The starting design is a 71-residue helical minibinder directed at a VirB8/TrbF family protein from Enterobacteriaceae.

Target sequence: YQPDKSPAKIDDYRTAVWNFIDHIRTVTPDGELQRKSVLRTYAFLFPDDPATTKANEYLNGSKERNPFTRAKTEMVSSELISVLQQTPDTWQVDWIETTRNRDGTLKNPPVRMRALVNVYQNTNLNAKINENNDVMNPHRIFIEDFNWSKQL

Starting binder sequence: DTVEFIENYLESAVEFDGDVNEEEAEEDAEELLSLFMRDKDEEPSEEDEEEFSRQLKELKKEARKLIKARQ

Predicted structure:
Amino acid sequence: YQPDKSPAKIDDYRTAVWNFIDHIRTVTPDGELQRKSVLRTYAFLFPDDPATTKANEYLNGSKERNPFTRAKTEMVSSELISVLQQTPDTWQVDWIETTRNRDGTLKNPPVRMRALVNVYQNTNLNAKINENNDVMNPHRIFIEDFNWSKQL
Amino acid sequence: DTVEFIENYLESAVEFDGDVNEEEAEEDAEELLSLFMRDKDEEPSEEDEEEFSRQLKELKKEARKLIKARQ
């Protein structure tokens, strides 16, 4: 697989934004899938961006919030509602998040979630990005910052 | 900071995924380290590459330790 060197299209951004949300919000009892969900989250992040600080805190800021710890007692899946561009750099993602106990029963009523996600494409050929990342993020679209909230 | 994050990842992942082996854990560590040490604007210097190798050696040692302790 070769990375796409052309400017990314709207659908490429939409896909990257949703993949980031889906990966970072996933809690699964499948150990391999959980490890990959965490790694794939970082395929959309650069170390100096505010989004990376937020992702680090969310995924590893405490033992209780760590997805491997959460997966011992719960499963979280996300169903996409919409991914809508608000400005050239900002996308709004709406999804329904369902948290289940390990036996499959609902732990809580499904929750509507919303995120505002700021994105950019890295076209700098001097940036070192490994080949494995190019498979996961072929258009080199990165999340600069994000905020999410439960919709009441 | 970076090394600490990856060590915490390894500890949690190895504990949770009983099927992960030493090679897979080392590969996860290497992938995460490469993602945390990348730069938007500059190619890595020789010093950056040496630091990457040093930190990776430490993380691989930690991964092997965690896998052995699980057994």

All structures and effects of sequence changes described here are computational predictions, not measurements.

On binder helix 1, Tyr9, Ser12, Ala13 and Phe16 gather around target Phe68, while binder Phe5 lies against target Tyr42, Asn56 and Asn60. On helix 2, Leu32, Leu35 and Phe36 cover target Leu39 and Tyr42. Binder Asp17 and Asp28 form salt bridges with target Arg35, and binder Arg38, in the loop after helix 2, rests against target Phe46, Pro47 and Phe142.

Each variant carries edits to the parent sequence, meaning the best binder design so far.

## Variant 1: E31Q and E49D

E31Q with E49D is predicted to leave binding about the same. On binder helix 2, Gln31 gains a hydrogen bond to target Asn133, and on helix 3, Asp49 gains a salt bridge to target Lys128. Such polar pairings compete with water, which may limit their value. The starting design remains the parent sequence.

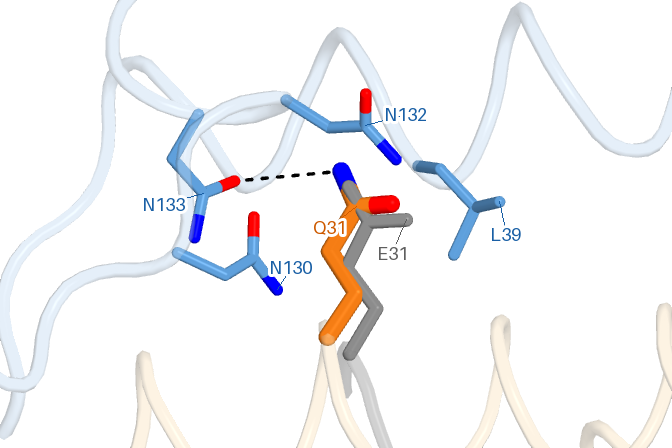
E31Q is shown with the old side chain in gray, the new one in orange, and target Leu39, Asn130, Asn132 and Asn133 in blue. Dashes in these pictures mark polar contacts in a single prediction; some don't hold up in repeat predictions, and the text doesn't count them.

## Variant 2: F16M and S34A

Together, F16M and S34A are predicted to impair binding and are not kept. Binder Phe16 sits among target Pro29, Gly31, Phe68, Ala71 and Lys72; methionine keeps most of these neighbors but trades Lys72 for Gln34. Binder Ala34 lacks the hydroxyl that bonded to target Asn130. A flat, rigid ring may suit the first site better than a flexible chain, though either edit could be responsible.

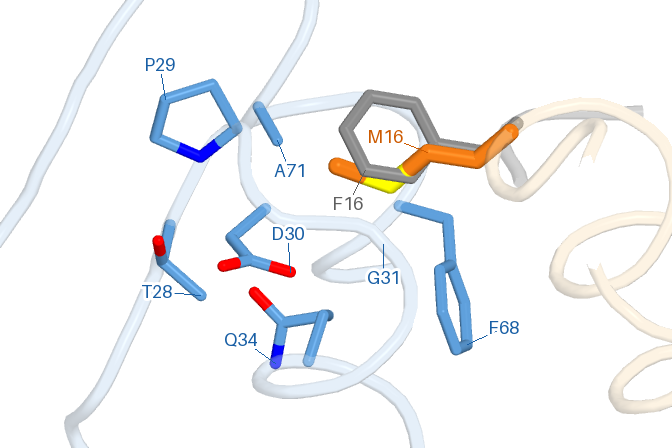
F16M is shown among target Pro29, Gly31, Gln34, Phe68 and Ala71.

## Variant 3: F16W and E42H

F16W with E42H is predicted to impair binding greatly. Although larger than phenylalanine, binder Trp16 loses contact with target Gly31, and the loop after helix 2 loses its links to target Asn124 and Lys128. Binder Glu42, in that loop, only grazed target Asn126, and histidine finds no lasting partner. A poor fit of the bulky indole seems the likelier cause. The parent sequence stands.

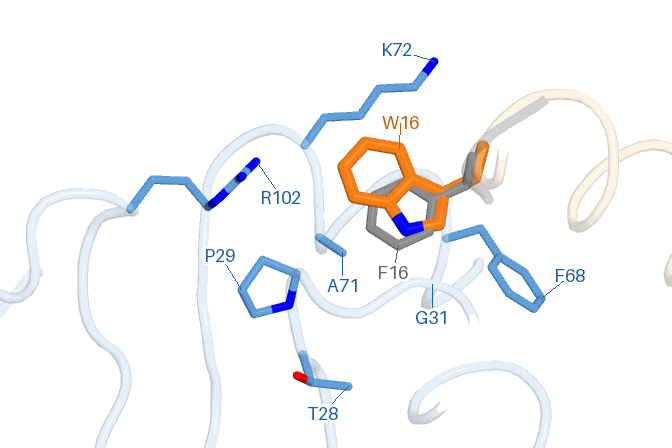
F16W appears beside target Pro29, Gly31, Phe68, Ala71 and Lys72.

## Variant 4: V20T and E31L

The pair V20T and E31L is predicted to impair binding severely and is discarded. Binder Leu31 gains nonpolar contact with target Leu39 and Met136. In the loop after helix 1, however, Thr20 hardly reaches target Arg35, where valine rested, and binder Asp17 loses its bonds to target Arg35 and the Glu32 backbone. Exchanging a methyl for a hydroxyl may unsettle this loop, although the edits are not tested separately.

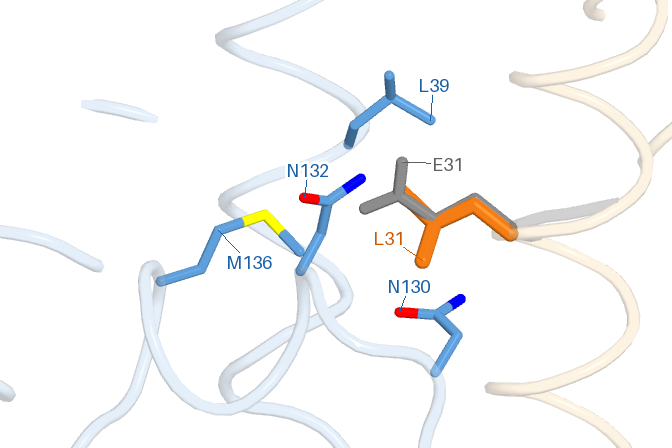
E31L is drawn with target Leu39, Asn130, Asn132 and Met136.

## Variant 5: S34L and R38F

Combining S34L with R38F is predicted to impair binding greatly. Binder Arg38 lay against target Phe46, Pro47 and Phe142 while hydrogen bonding to target Asn133 and the backbone of Tyr42 and Leu45. Phenylalanine cannot donate such bonds and contacts only target Ile129. Binder Leu34 also gives up serine's bond to target Asn130. Losing arginine's long stem and polar tip probably matters more. Neither edit is retained.

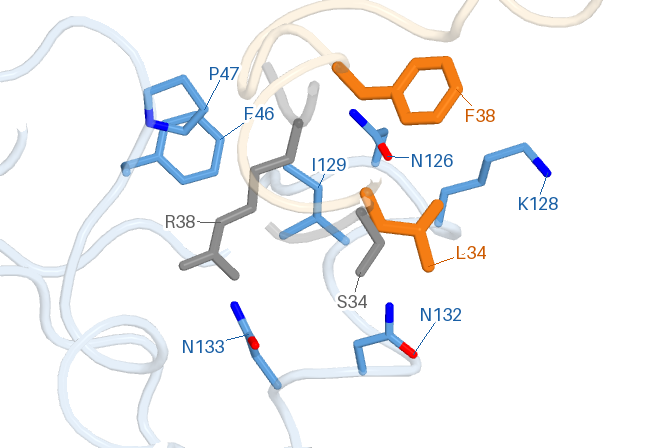
R38F and S34L are shown with target Phe46, Pro47, Lys128, Ile129 and Asn133.

## Variant 6: S12N and P44A

S12N with P44A is predicted to improve binding. On binder helix 1, Asn12 stays against target Phe68 but lacks serine's hydrogen bond to target Asn66. In the binder loop, Ala44 loses proline's contact with target Lys128. Elsewhere, the backbone of binder Phe5 bonds to target Asn60 and binder Leu32 reaches target Tyr42, while binder Lys40 releases target Asp49 and Tyr120. These mixed changes do not readily explain the gain. Both edits enter the parent sequence.

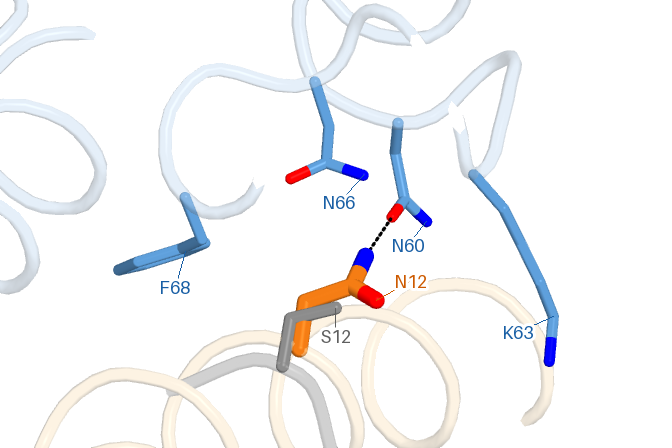
S12N appears with target Asn60, Lys63, Asn66 and Phe68.

## Variant 7: F5V and L35Y

Adding F5V and L35Y is predicted to improve binding further. The smaller binder Val5 keeps target Asn56 and Asn60 but no longer reaches target Tyr42. Binder Tyr35 retains leucine's contacts with target Tyr42 and Asn133 and extends to target Ala43. An aromatic ring with a polar tip may suit this partly polar patch, but the credit belongs to the pair. This variant becomes the parent sequence.

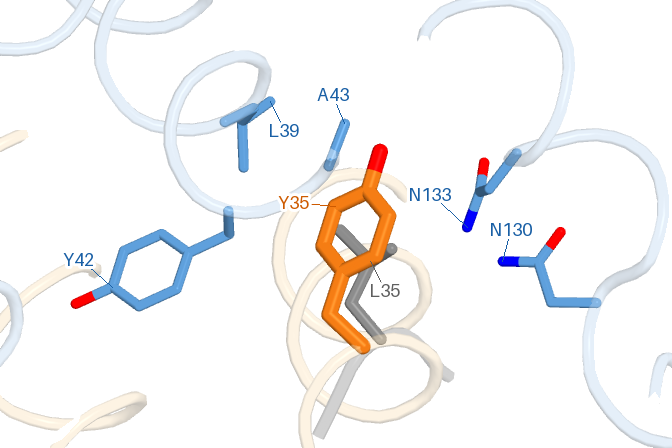
L35Y is shown beside target Leu39, Tyr42, Ala43, Asn130 and Asn133.

## Variant 8: E31I and Q55N

Predicted binding is essentially unchanged by E31I and Q55N. Binder Glu31 now leans on target Leu39, which isoleucine only brushes, and position 55 on helix 3 has no persistent target contact with either side chain. Both positions appear peripheral, and the parent sequence stays.

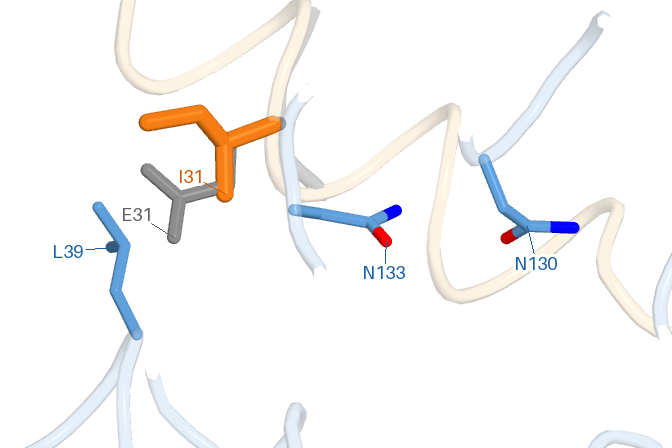
E31I is drawn with target Leu39, Asn130 and Asn133.

## Variant 9: E42G and E43I

The loop edits E42G and E43I are predicted to have little effect on binding and are not kept. Binder Gly42 forms backbone hydrogen bonds with target Asn124 and Asn126, which glutamate merely skimmed, while binder residue 43 stays at the fringe of target Asn126. The cost of ordering a flexible glycine may offset the new bonds.

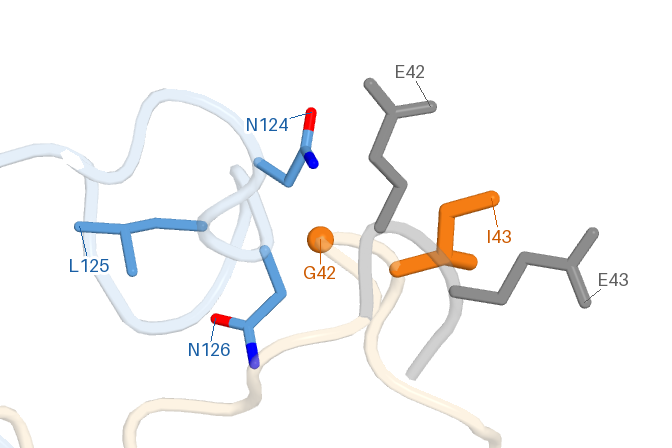
E42G and E43I appear alongside target Asn124, Leu125 and Asn126.

## Variant 10: E42S and A44Y

With E42S and A44Y, predicted binding holds steady. Binder Ser42 engages target Asn124 and Asn126. Binder Ala44, which in the current parent sequence contacts target Lys128, gives way to a tyrosine lying against target Asn126 and Ile129. The loop seems to exchange contacts of similar worth, and neither edit is carried forward.

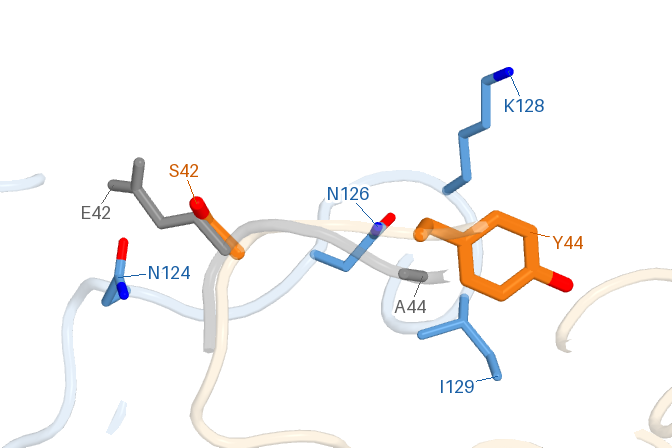
A44Y and E42S are shown with target Asn124, Asn126, Lys128 and Ile129.

## Variant 11: S34G and E42G

S34G with E42G is predicted neither to improve nor to impair binding, so the parent sequence stands. Glycine removes the hydrogen bonds from binder Ser34 to target Asn130 and Asn133, and binder Gly42 only grazes target Asn126 this time. Serine's bonds thus look dispensable, pointing toward F16M and R38F as the costly edits in variants 2 and 5, though those had a different parent sequence.

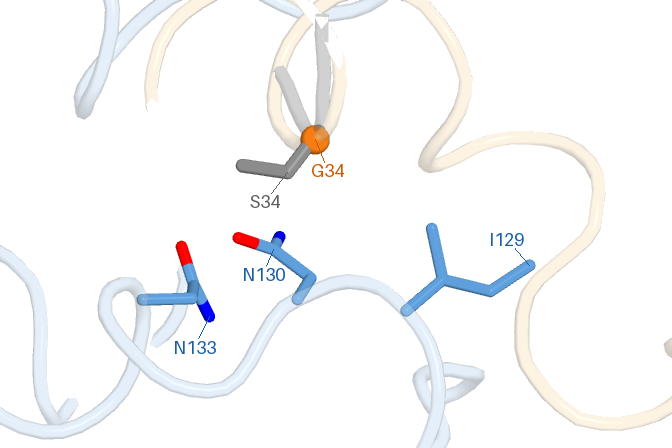
S34G is drawn beside target Ile129, Asn130 and Asn133.

## Variant 12: E31I and F36L

E31I and F36L leave predicted binding much as it was and are not adopted. Binder Ile31 again makes only glancing contact. Binder Leu36 loses phenylalanine's reach to target Asn56 but still covers target Tyr42, suggesting that a nonpolar side chain can serve here without being aromatic.

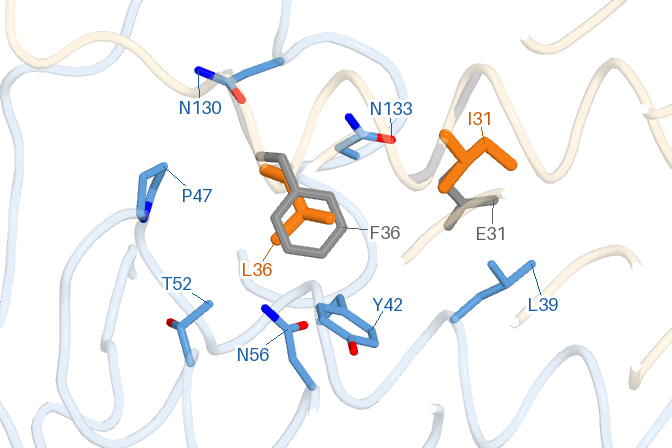
F36L and E31I appear with target Leu39, Tyr42, Asn56 and Asn133.

## Variant 13: E11Y and A13P

E11Y with A13P is predicted to impair binding severely. The variant cannot be placed reliably on the target, so its contacts are unknown. In the parent sequence, binder Glu11 pairs with target Lys63, and binder Ala13 nestles against target Arg35 and Phe68. Tyrosine removes the charge, while proline, lacking a backbone amide hydrogen, probably distorts helix 1. Both edits are dropped.

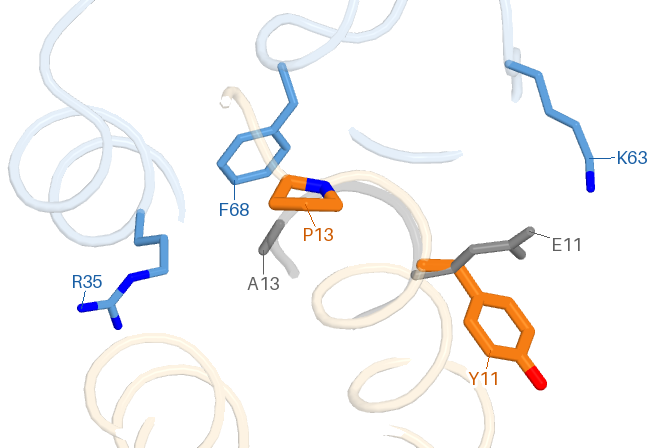
E11Y and A13P are overlaid on the parent sequence's pose, near target Arg35, Lys63 and Phe68.

## Variant 14: D28E and D39N

No appreciable change in binding is predicted for D28E with D39N. The longer binder Glu28 preserves the salt bridge to target Arg35 and the contact with target Leu39, so exact length seems unimportant here. Binder loop residue 39 remains marginal, near target Phe46 and Leu125. The parent sequence is retained.

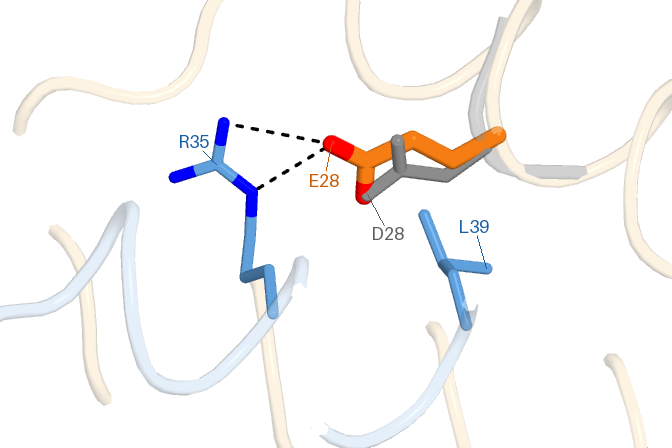
D28E is shown with target Arg35 and Leu39.

## Variant 15: E42G and E49Q

E42G and E49Q are predicted to be about neutral for binding and are not kept. Binder Gly42 bonds to the backbone of target Asn124, while binder Gln49 still touches target Lys128 but gives up glutamate's salt bridge. That charge pair appears to contribute little, unless the new bond compensates.

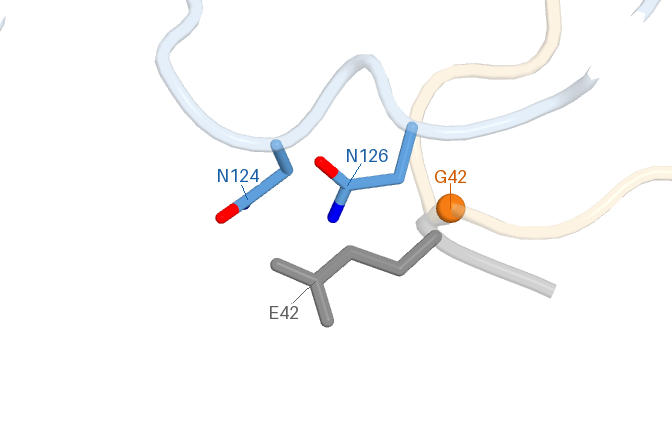
E42G appears next to target Asn124 and Asn126.

## Variant 16: E11D and Y35I

Together, E11D and Y35I are predicted to impair binding greatly. Binder Asp11 keeps its charge but loses target Lys63, presumably through shorter reach. Binder Ile35 still meets target Tyr42 and Asn133 but loses target Ala43. Leucine served earlier with those same partners, so isoleucine's branching near the backbone, less favorable in a helix, may matter. Either edit could be responsible, and both are discarded.

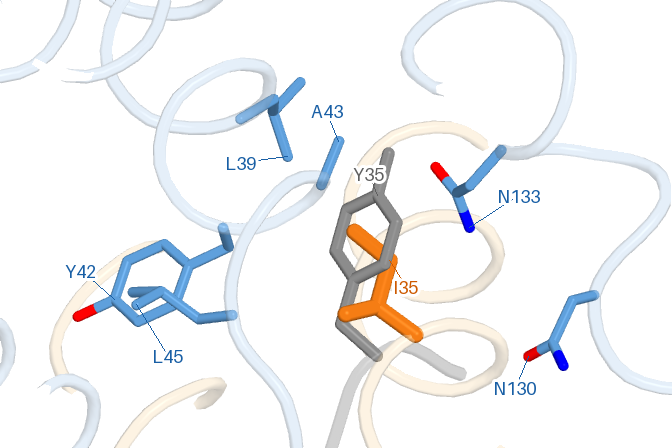
Y35I is drawn among target Leu39, Tyr42, Ala43, Leu45 and Asn133.

## Variant 17: E15D and E42Q

E15D with E42Q makes little difference to predicted binding. On binder helix 1, the shorter Asp15 still forms the salt bridge to target Lys72, and binder Gln42, like glutamate, scarcely meets target Asn124. The parent sequence remains in place.

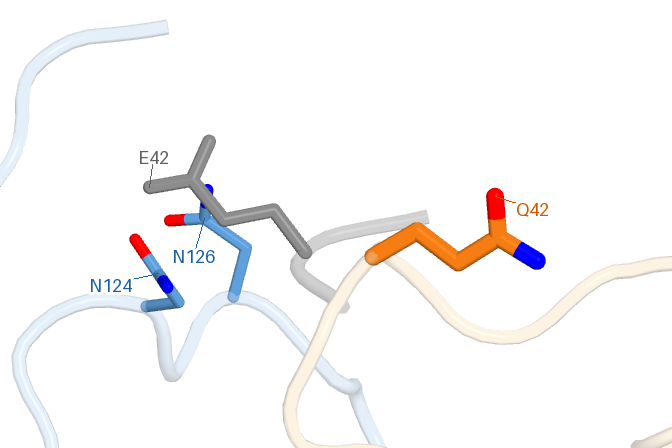
E42Q is shown near target Asn124 and Asn126.

## Variant 18: Y9E and Y35S

Y9E and Y35S are predicted to impair binding severely, and no reliable bound arrangement emerges. In the parent sequence, binder Tyr9 covers target Val38 and Phe68, and binder Tyr35 covers target Tyr42 and Ala43. A charged glutamate and a small serine probably strip nonpolar contact from both helices at once. Neither edit is kept.

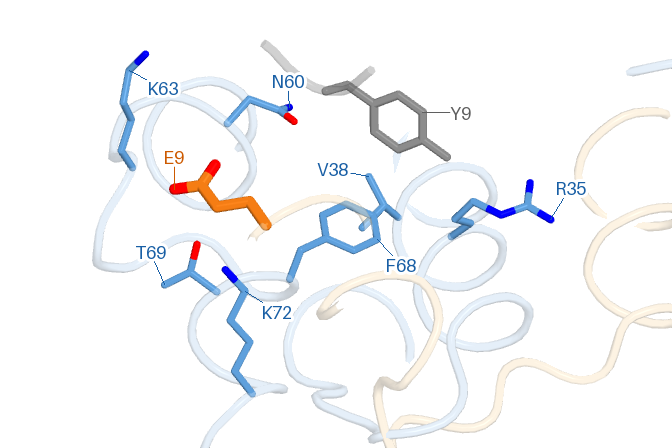
Y9E is overlaid on the parent sequence's pose, with target Arg35, Val38, Lys63 and Phe68.

## The resulting design

The best design is variant 7, which carries F5V, S12N, L35Y and P44A. It has a confidently modelled interface and is predicted to bind better than the starting design.

Final binder sequence: DTVEVIENYLENAVEFDGDVNEEEAEEDAEELLSYFMRDKDEEASEEDEEEFSRQLKELKKEARKLIKARQ

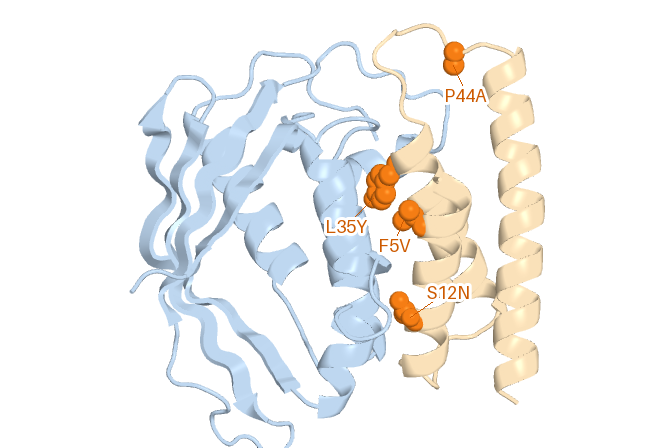
The final complex is shown with the target in pale blue, the binder in pale orange, and side chains that differ from the start as orange spheres.

The predictions favor a binder that covers the largely nonpolar patches around target Phe68 and Tyr42. Binder helix 1 meets the first with Tyr9, Asn12, a small Ala13 and Phe16, whose ring appears preferable to methionine or tryptophan. Helix 2 meets the second with Leu32, Tyr35 and phenylalanine or leucine at position 36. Alongside binder Tyr35, valine suffices at position 5.

Around these patches, the favored designs offer acids to the target's basic residues: binder Glu11 to target Lys63, either acid at position 15 to target Lys72, and binder Asp17 and either acid at position 28 to target Arg35. They also keep binder Val20 against that arginine and binder Arg38 against target Phe46, Pro47 and Phe142. Binder positions 31, 34, 39, 42 to 44, 49 and 55 accept at least some substitutions, but extra contacts there bring no evident predicted gain.

Because the edits come in pairs, individual preferences remain inferences. With that caution, the predictions argue against proline within helix 1, against charged or small polar replacements for the binder's interface tyrosines, and against exchanging binder Arg38 for an aromatic ring. Even conservative edits such as V20T and E11D deserve care where a salt bridge may depend on them.